# Tuning a minibinder against a LuxR-type helix-turn-helix domain

The target is an HTH LuxR-type domain-containing protein from Alphaproteobacteria, and the binder is an 81-residue, four-helix miniprotein.

Target sequence: MTGDDPLAVDADEEARLRELMRLLRKADAAAGAEEELIGEFRIPRSRIPERHIEGIRTLTKTEAAVLRFLGWGRANADIATLLVISENTVRVHLNNMCRKLELDGVRELNALAGLFFHPLT

Starting binder: SKPKLIKEIRKQLKKLSKKEKKHIRDLMIDLAIEFSIDEVIELLKEEIKKFRSGSGSGKYYSKAIKEVLKKKAKKFKAMAQ

Folding the sequences together gives this model.
């Protein structure tokens, strides 16, 4: 164990947790035909318009996290807090996603995120 | 309420160093794509508490994170049987 850095995470424990997360994603993909792993998302294929499938596959892990919170109705300031990044960084990710998905702007991205991730109740 | 909880988290994050925030950020990105917002809020509170309490070196993930991962792993094991 490293004695000099109180922030250090045991490399073996971190590796085991990351492997566990990988297996959870794999298991969910196998659980049923209803949901698929598309890029960083486990989501029903029917929720994603066909024209956006390839763009969705190109989203980074961080972009995927931002989009997920956006679809749950979180404002940029809250997203920044939850991911421990700046609001400016959030806006950069939103703009990059608009480009990748060929959208006119963040308003359209909000609508799409809601379609993907808003709870169906 | 979620807005109040997130606002309190923001205040607590400001008290952490740049290194501590980076450590938490790297973890939260992984968690955000796997968990609900309620789970993320709770896990983030526990990670901040770990660094602020001084109860340990900060070397291991919080007990709360381990419990959530154990529950999800149990679901995977049951499906693989």
């Amino acid at each position: 164990m490293t004695g000099d850095d109180p922030l250090a995470v045991d490399a073996d424990e971190e590796a085991r947790l990351r492997e566990l997360m990988r297996l959870l994603r794999k298991a969910d993909a196998a659980a049923g035909a209803e949901e698929e792993l598309i890029g960083e998302f486990r989501i029903p294929r029917s929720r994603i318009p066909e024209r956006h499938i390839e763009g969705i596959r190109t989203l980074t892990k961080t972009e995927a996290a931002v989009l997920r919170f956006l679809g749950w109705g979180r404002a940029n300031a809250d997203i920044a807090t939850l991911l421990v990044i700046s609001e400016n960084t959030v806006r950069v990710h939103l703009n990059n996603m608009c480009r990748k998905l060929e959208l006119d702007g963040v308003r359209e991205l909000n609508a799409l995120a809601g379609l993907f991730f808003h709870p169906l109740t | 309420s979620k807005p109040k909880l997130i606002k309190e988290i923001r205040k607590q994050l400001k008290k952490l160093s740049k290194k501590e925030k980076k450590h938490i950020r790297d973890l939260m990105i992984d968690l955000a794509i796997e968990f609900s917002i309620d789970e993320v809020i709770e896990l983030l509170k526990e990670e901040i508490k770990k660094f602020r309490s001084g109860s340990g070196s900060g070397k291991y993930y919080s007990k709360a994170i381990k419990e959530v991962l154990k529950k999800k792993a149990k679901k995977f094991k049951a499906m693989a049987q």

In the starting design, binder helix 1 lies along target Asp78, Thr81, Leu82 and Val84, with binder Arg10 forming a salt bridge to Asp78. Helix 2 runs past target Lys61, Ala64 and Arg68, and helix 3 meets target Phe69 and Trp72. Helix 4 and the loop before it touch the target's N-terminal region, including Leu17, Leu20 and Leu24.

All structures and outcomes here come from computed predictions, not from measurements. Each design makes one or more replacements in the best binder so far, the incumbent, and is compared with it.

## Design 1: Ile37Leu

Ile37Leu is predicted to improve binding, and it becomes the incumbent. At the start of helix 3, isoleucine touches target Phe69, Trp72, Arg74 and Leu82; leucine keeps all but Arg74. Binder Met28 gains target Leu83, while binder Ile29 loses target Lys61 and Thr62. Leucine is just as hydrophobic but branches farther from the backbone, which may suit this aromatic patch better.

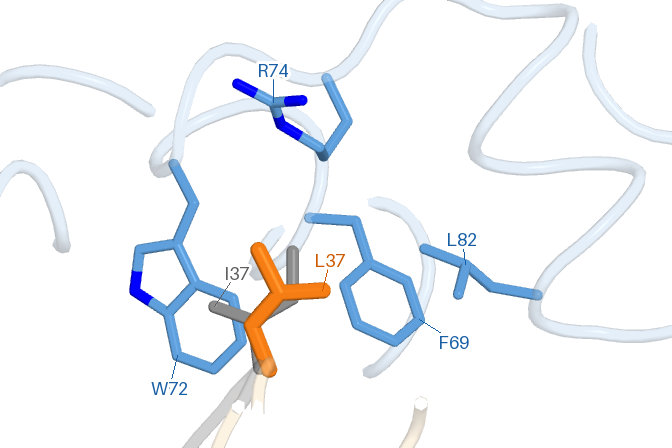
Ile37Leu beside target Phe69, Trp72, Arg74 and Leu82, with the old side chain gray, the new one orange and target residues blue. Only one of the repeated predictions is pictured each time, with dashes for its possible hydrogen bonds; a bond that most other predictions lack is treated as absent in the text.

## Design 2: Arg10Phe + Ala32Val + Phe35Arg

This combination is strongly disfavored by the calculation, which finds no reliable placement for the binder. In the incumbent, Arg10 makes polar contacts with target Ala77, Asp78 and Thr81 that a phenylalanine side chain cannot reproduce. The backbones of binder Ala32 and Phe35 hydrogen-bond to target Arg68. Any of the replacements could be responsible.

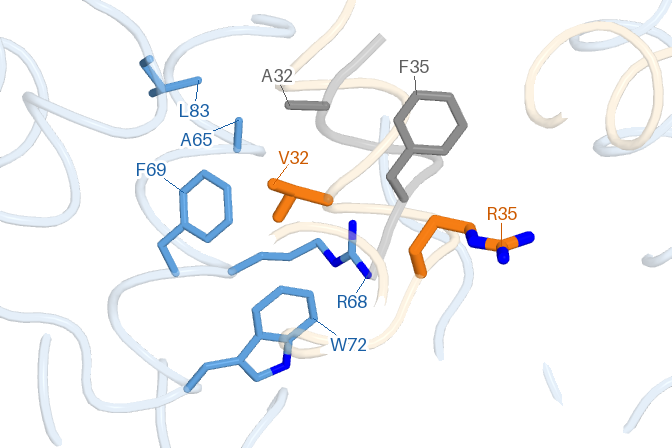
Ala32Val and Phe35Arg, superimposed on the incumbent's pose, near target Ala65, Arg68, Phe69 and Trp72.

## Design 3: Ala32Leu

With Ala32Leu, the design is predicted to bind worse. Leucine in helix 2 keeps the backbone hydrogen bond to target Arg68 and the contact with Phe69, and also reaches Ala65 and Leu83. Its binder neighbors pay for this: Ile24 loses target Val84, Met28 loses Leu83 and Ile33 loses Ala64. The extra bulk probably keeps the helix from settling closely.

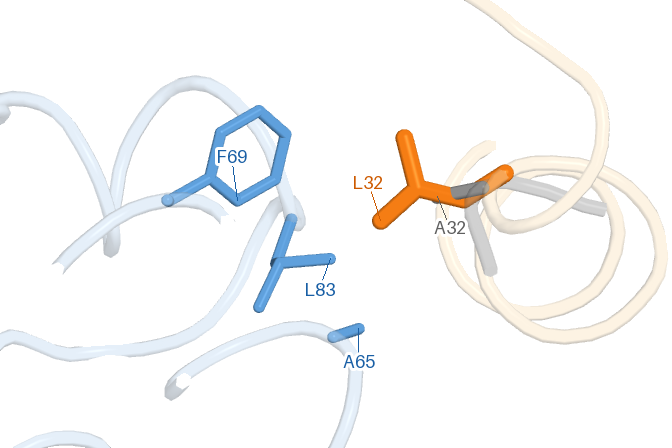
Ala32Leu among target Ala65, Phe69 and Leu83.

## Design 4: Tyr60Lys + Leu69Ile + Ala73Gln

These replacements leave predicted binding essentially unchanged, so the incumbent stays. Binder Tyr60, in a loop, touches target Val9, while Leu69 and Ala73 in helix 4 touch target Leu17, Met21 and Leu20. None of the new residues holds a lasting contact, which suggests that this part of the interface contributes little.

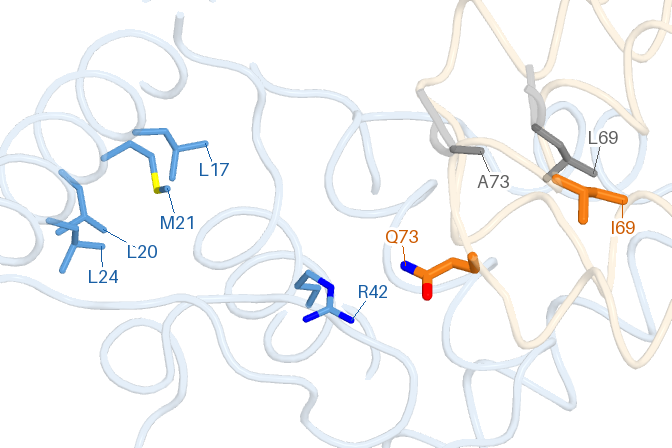
Leu69Ile and Ala73Gln near target Leu17, Leu20, Met21 and Leu24.

## Design 5: Met28Val

Met28Val is predicted to destabilize the complex. Valine in helix 2 keeps methionine's contact with target Leu83 and adds Phe69, but the binder moves. In helix 1, Ile9 loses target Thr81 and Arg10 loses its hydrogen bond to the backbone of target Ala77. A short, branched side chain may fit here only at a cost to contacts elsewhere.

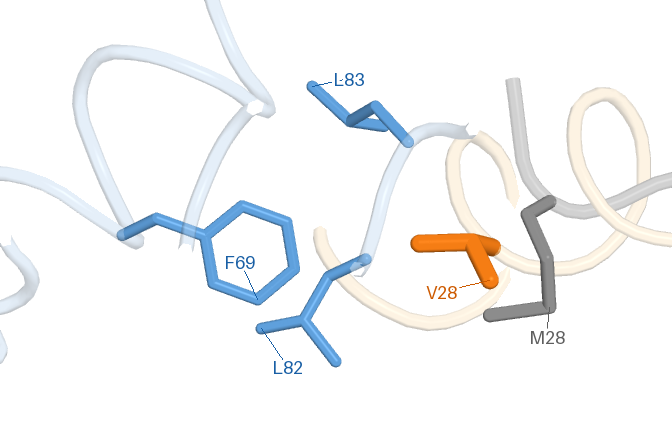
Met28Val near target Phe69, Leu82 and Leu83, with the old binder superimposed on the new pose.

## Design 6: Arg10Asn + Val40Ile + Ser55Leu

The calculation disfavors this set. Binder Asn10 still touches target Thr81 but lacks arginine's hydrogen bonds and its salt bridge to Asp78. In helix 3, Ile40 keeps target Phe69 and trades Leu82 for Trp72, while Leu55, in a loop, only grazes target Asp5. The lost polar contacts are a plausible cause, though no replacement is isolated.

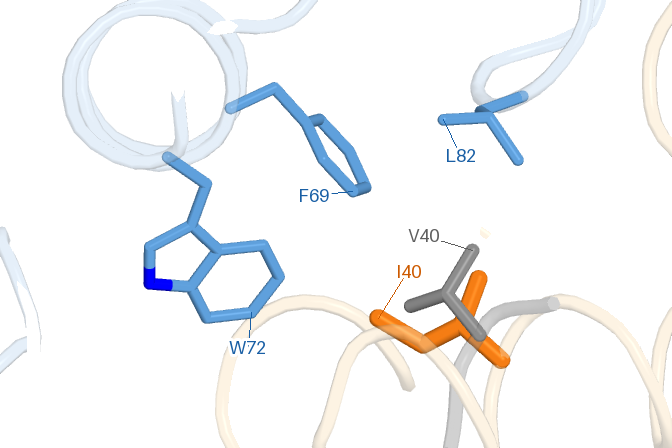
Val40Ile beside target Phe69, Trp72 and Leu82.

## Design 7: Lys21Gln + Arg52Lys + Lys72Leu

Together these replacements are predicted to stabilize the complex, and all three pass into the new incumbent. Their own contacts explain little. Gln21 in helix 2 touches target Val84 as lysine does, and position 52 in helix 3 stays out of contact. Binder position 72 in helix 4 goes from brushing target Leu24 to brushing Leu82.

The larger difference is a new pose. Helix 4 leaves the target's N-terminal region, bringing binder Phe76 against target Phe69 and Trp72, and binder Ala32 now sits against Ala65, Phe69 and Trp72. Better covering of that hydrophobic surface may account for the gain, but the credit belongs to the set.

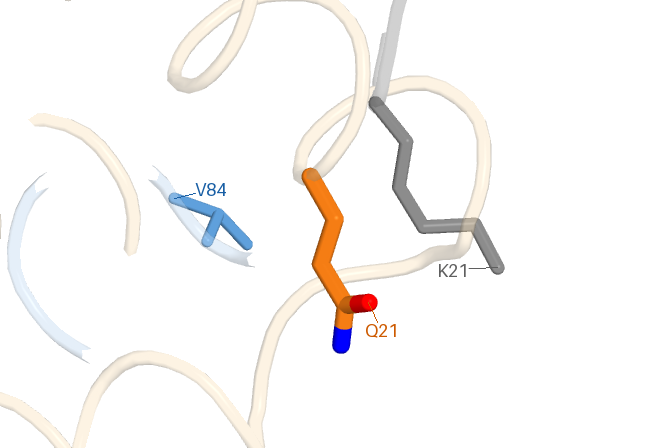
Lys21Gln beside target Val84, with the old binder superimposed on the new pose.

## Design 8: Ile33Pro + Glu46Phe + Lys50Leu

This design is predicted to bind much worse. Ile33 in helix 2 rests against target Lys61, Ala64 and Ala65, whereas proline only skims Glu40 and Arg68. The binder slips, and its Ile29 and Ala32 both lose target Ala65. Positions 46 and 50 in helix 3 are out of contact before and after, so suspicion falls on proline, which lacks the amide hydrogen a helix uses for hydrogen bonding.

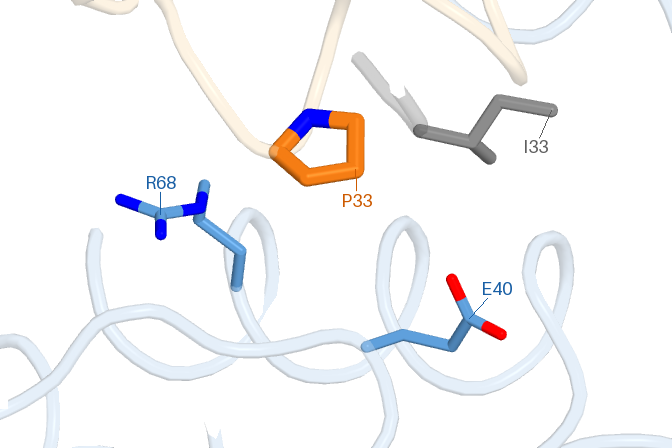
Ile33Pro near target Glu40 and Arg68, with the old binder superimposed on the new pose.

## Design 9: Ala32Leu

In the present incumbent, Ala32Leu is predicted to impair binding severely. Leucine keeps alanine's partners, target Ala65, Arg68, Phe69 and Trp72. Yet the binder is displaced: its Ile29 loses target Ala65, and its Ile33 loses Ala64 and Ala65. As in design 3, a larger residue seems to wedge its neighbors away from the target.

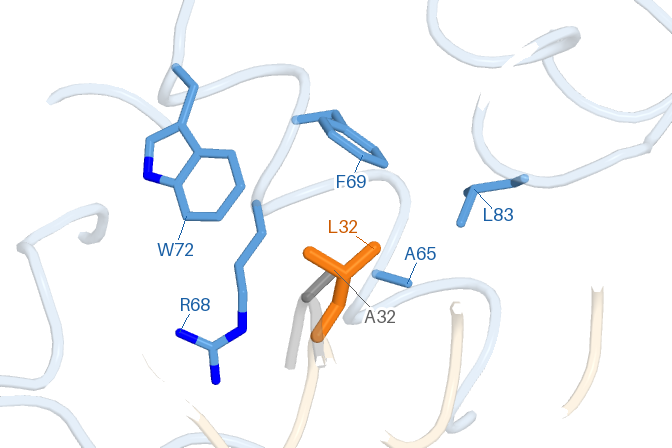
Ala32Leu among target Ala65, Arg68, Phe69, Trp72 and Leu83.

## Design 10: Met28Ile

Met28Ile is disfavored by the calculation. Methionine lightly touches target Phe69, Leu82 and Leu83, while isoleucine presses on Phe69 alone. Binder Ala32 loses target Ala65, and binder Phe76 loses Trp72. Like valine, isoleucine branches next to the backbone, so methionine's slender, flexible chain may be what this spot needs.

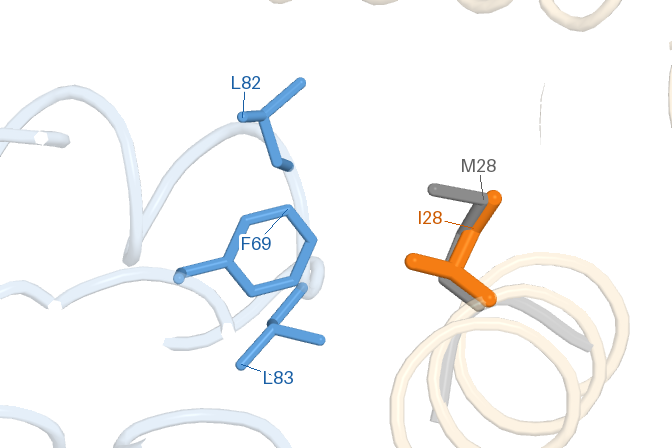
Met28Ile near target Phe69, Leu82 and Leu83, with the old binder superimposed on the new pose.

## Design 11: Ile33Pro + Asp38Pro + Glu47Ile

A large destabilization of the complex is predicted for this trio. Binder Pro33 reaches target Phe41 and makes a backbone hydrogen bond to Arg68, but gives up isoleucine's seat on Lys61, Ala64 and Ala65. The binder moves, and its Ile29 and Ala32 again lose target Ala65. Positions 38 and 47 in helix 3 make no persistent contact, although they could affect the fold.

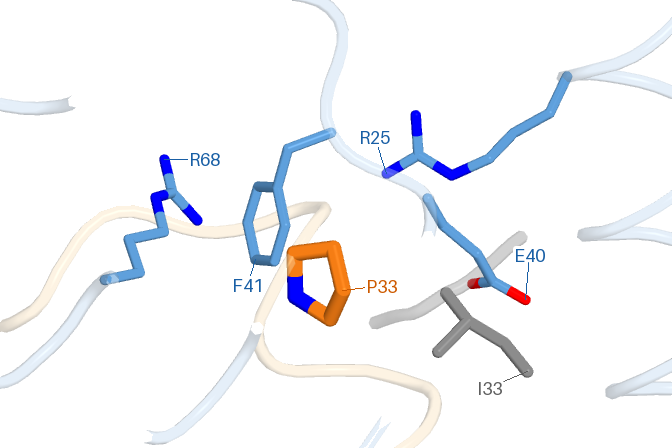
Ile33Pro near target Glu40, Phe41 and Arg68, with the old binder superimposed on the new pose.

## Design 12: Ile33Pro

Alone, Ile33Pro is predicted to impair binding drastically, leaving no trustworthy pose. Proline removes the side chain that covers target Lys61, Ala64 and Ala65, and probably distorts the end of helix 2. This replacement could by itself account for designs 8 and 11.

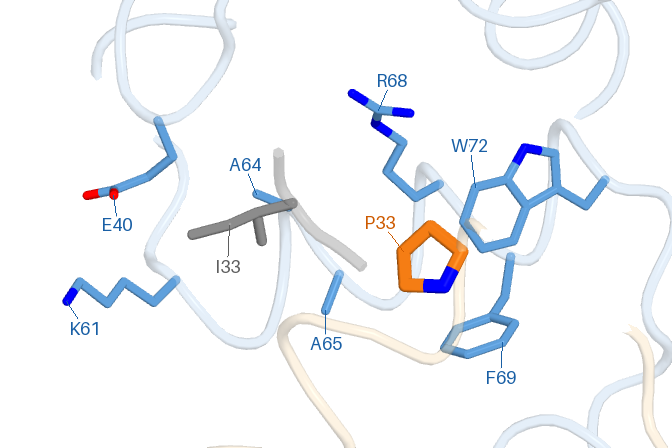
Ile33Pro, superimposed on the incumbent's pose, near target Lys61, Ala64, Ala65 and Arg68.

## Design 13: Lys52Ile

The Lys52Ile design is predicted to bind worse. Neither side chain at this helix 3 position stays in touch with the target, yet the binder's placement changes. The contacts do not explain the result.

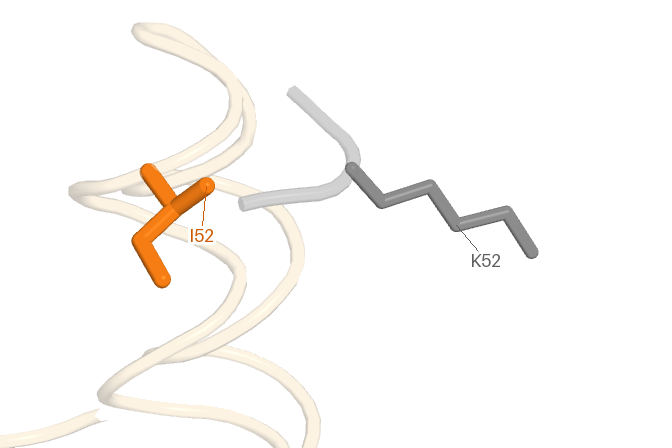
Lys52Ile, with the old binder superimposed on the new pose and no target residue near enough to draw.

## Design 14: Glu46Tyr

Glu46Tyr is neither favored nor disfavored by the calculation, and it is not kept. Neither residue at this helix 3 position engages the target, so the aromatic ring apparently has nothing to add.

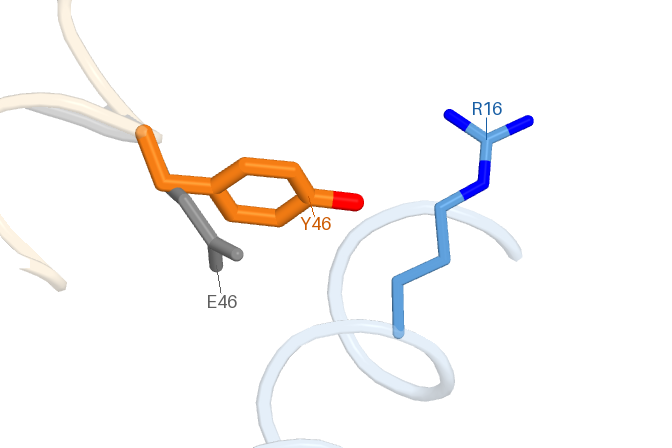
Glu46Tyr with target Arg16.

## Design 15: Phe76Val

Phe76Val is predicted to destabilize the complex. The phenylalanine in helix 4 lies against target Phe69 and Trp72, whereas valine only brushes Leu82. Binder Leu72 and Lys75 gain target Leu82, but binder Ile6 loses it and binder Leu13 loses target Thr81. Valine is probably too short to cover the aromatic pair.

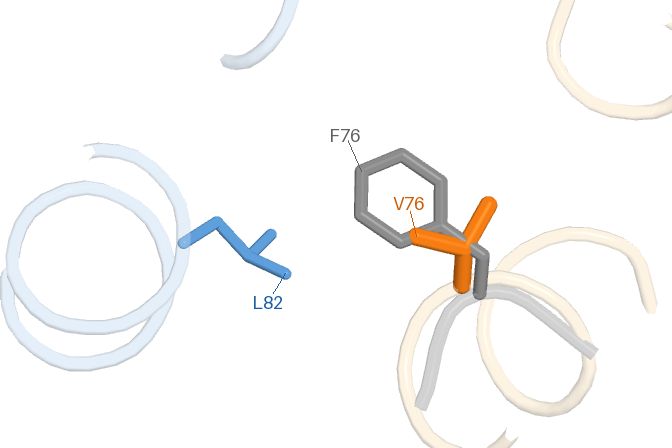
Phe76Val near target Leu82, with the old binder superimposed on the new pose.

## Design 16: Ile33Leu + Glu34Asp + Glu39Asp

Although conservative, these replacements are predicted to bind far worse than the incumbent. Binder Leu33 keeps target Lys61 and Ala64 but exchanges Ala65 for Glu40. Asp34 lacks glutamate's faint contact with target Arg68, and position 39 remains out of contact. As the binder moves, its Phe35 loses the backbone hydrogen bond to Arg68. The end of helix 2 seems sensitive to shape, though blame cannot be assigned to one replacement.

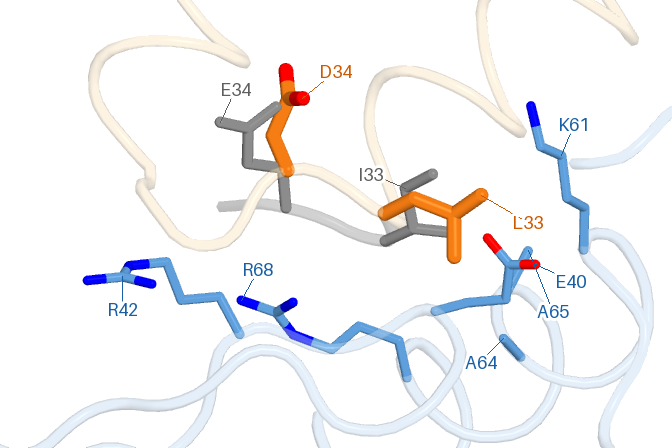
Ile33Leu and Glu34Asp near target Glu40, Lys61, Ala64, Ala65 and Arg68.

## Design 17: Ala32Phe

The calculation heavily disfavors Ala32Phe and cannot dock the design with confidence. Alanine fits against target Ala65, Phe69 and Trp72 while its backbone bonds to Arg68. A phenyl ring likely has no room there, consistent with both leucine designs.

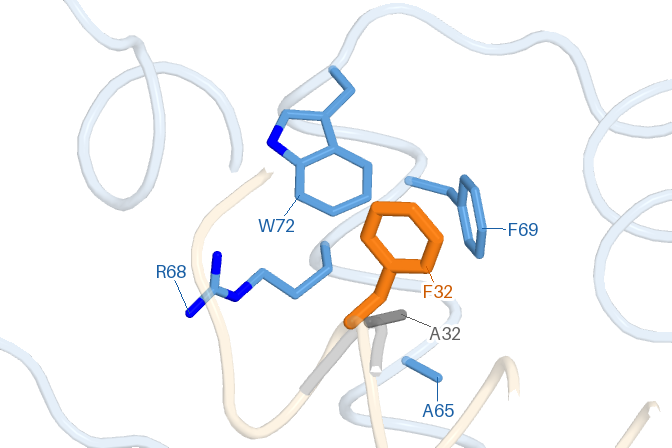
Ala32Phe, superimposed on the incumbent's pose, among target Ala65, Arg68, Phe69 and Trp72.

## Design 18: Gln21Ala + Asp30Trp + Lys63Tyr

This set is predicted to impair binding greatly, and no dependable pose emerges. In the incumbent, Gln21 touches target Val84, Asp30 grazes target Lys61, and Lys63 in helix 4 makes no lasting contact. Swapping a small acid for tryptophan beside a target lysine may be costly, but the effects cannot be separated.

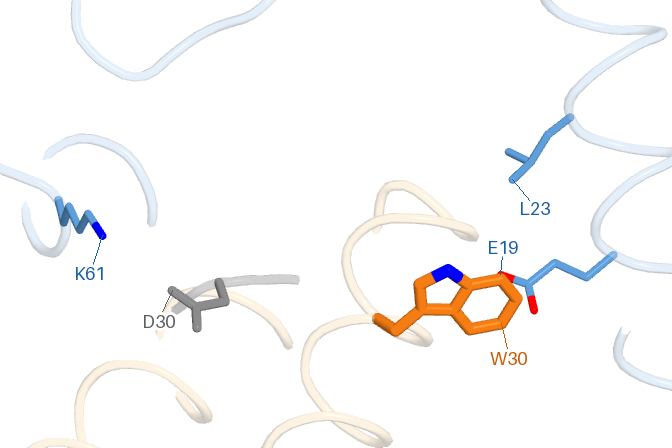
Asp30Trp, superimposed on the incumbent's pose, near target Glu19, Leu23 and Lys61.

## Design 19: Met28Arg + Ala32Gln + Glu34Ser

These helix 2 replacements are strongly disfavored by the calculation, which leaves the binder's position uncertain. Arginine brings a charge to where methionine meets target Phe69, Leu82 and Leu83. Glutamine adds polar bulk at alanine's close fit, and serine replaces a glutamate that skims target Arg68. The first two are plausible causes, though neither is tested alone.

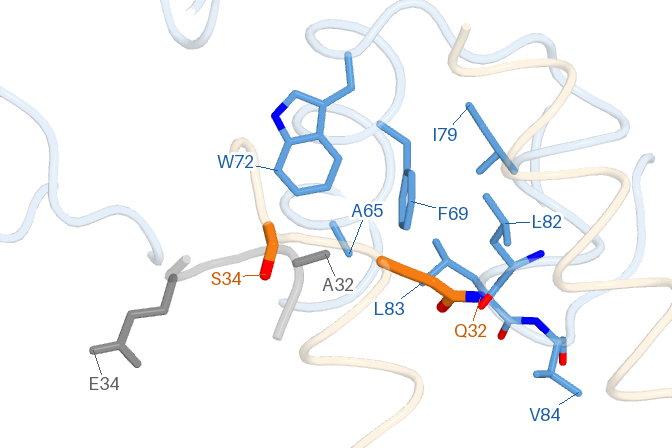
Ala32Gln and Glu34Ser, superimposed on the incumbent's pose, with target Ala65, Phe69, Trp72 and Leu83.

## The best design

Design 7 is the best overall, carrying Lys21Gln + Ile37Leu + Arg52Lys + Lys72Leu. It is predicted to bind far better than the starting design, and its modelled interface is confident.

Final binder: SKPKLIKEIRKQLKKLSKKEQKHIRDLMIDLAIEFSLDEVIELLKEEIKKFKSGSGSGKYYSKAIKEVLKKLAKKFKAMAQ

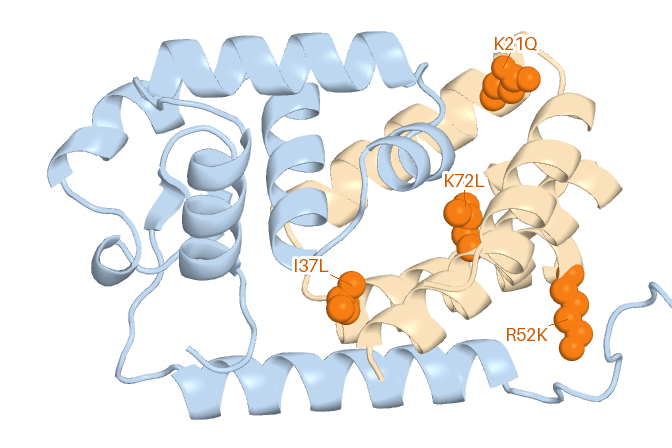
The final complex, with the target pale blue, the binder pale orange and side chains that differ from the start as orange spheres.

## What this target wants from a binder

The predictions favor close hydrophobic packing over target Ala65, Phe69 and Trp72. On the binder, that means a small alanine at 32, isoleucine at 33 against target Lys61, Ala64 and Ala65, and Ile29 alongside. They also favor flexible methionine at 28, leucine at 37 and a large aromatic ring at 76. The backbones of binder residues 32 and 35 hydrogen-bond to target Arg68.

The target's stretch from Asp78 to Ile85 supports the rest. Binder Ile6, Ile9, Leu13 and Ile24 supply nonpolar contacts, Arg10 hydrogen-bonds to target Thr81, and binder Arg25 to the backbone of target Val84. Binder Gln21, Lys52 and Leu72 are favored as a group.

The predictions argue against bulk at binder position 32, proline at 33, valine or isoleucine at 28, valine at 76 and isoleucine at 52. Above all, they disfavor a new side chain that gains contacts for itself while pulling its neighbors off the target.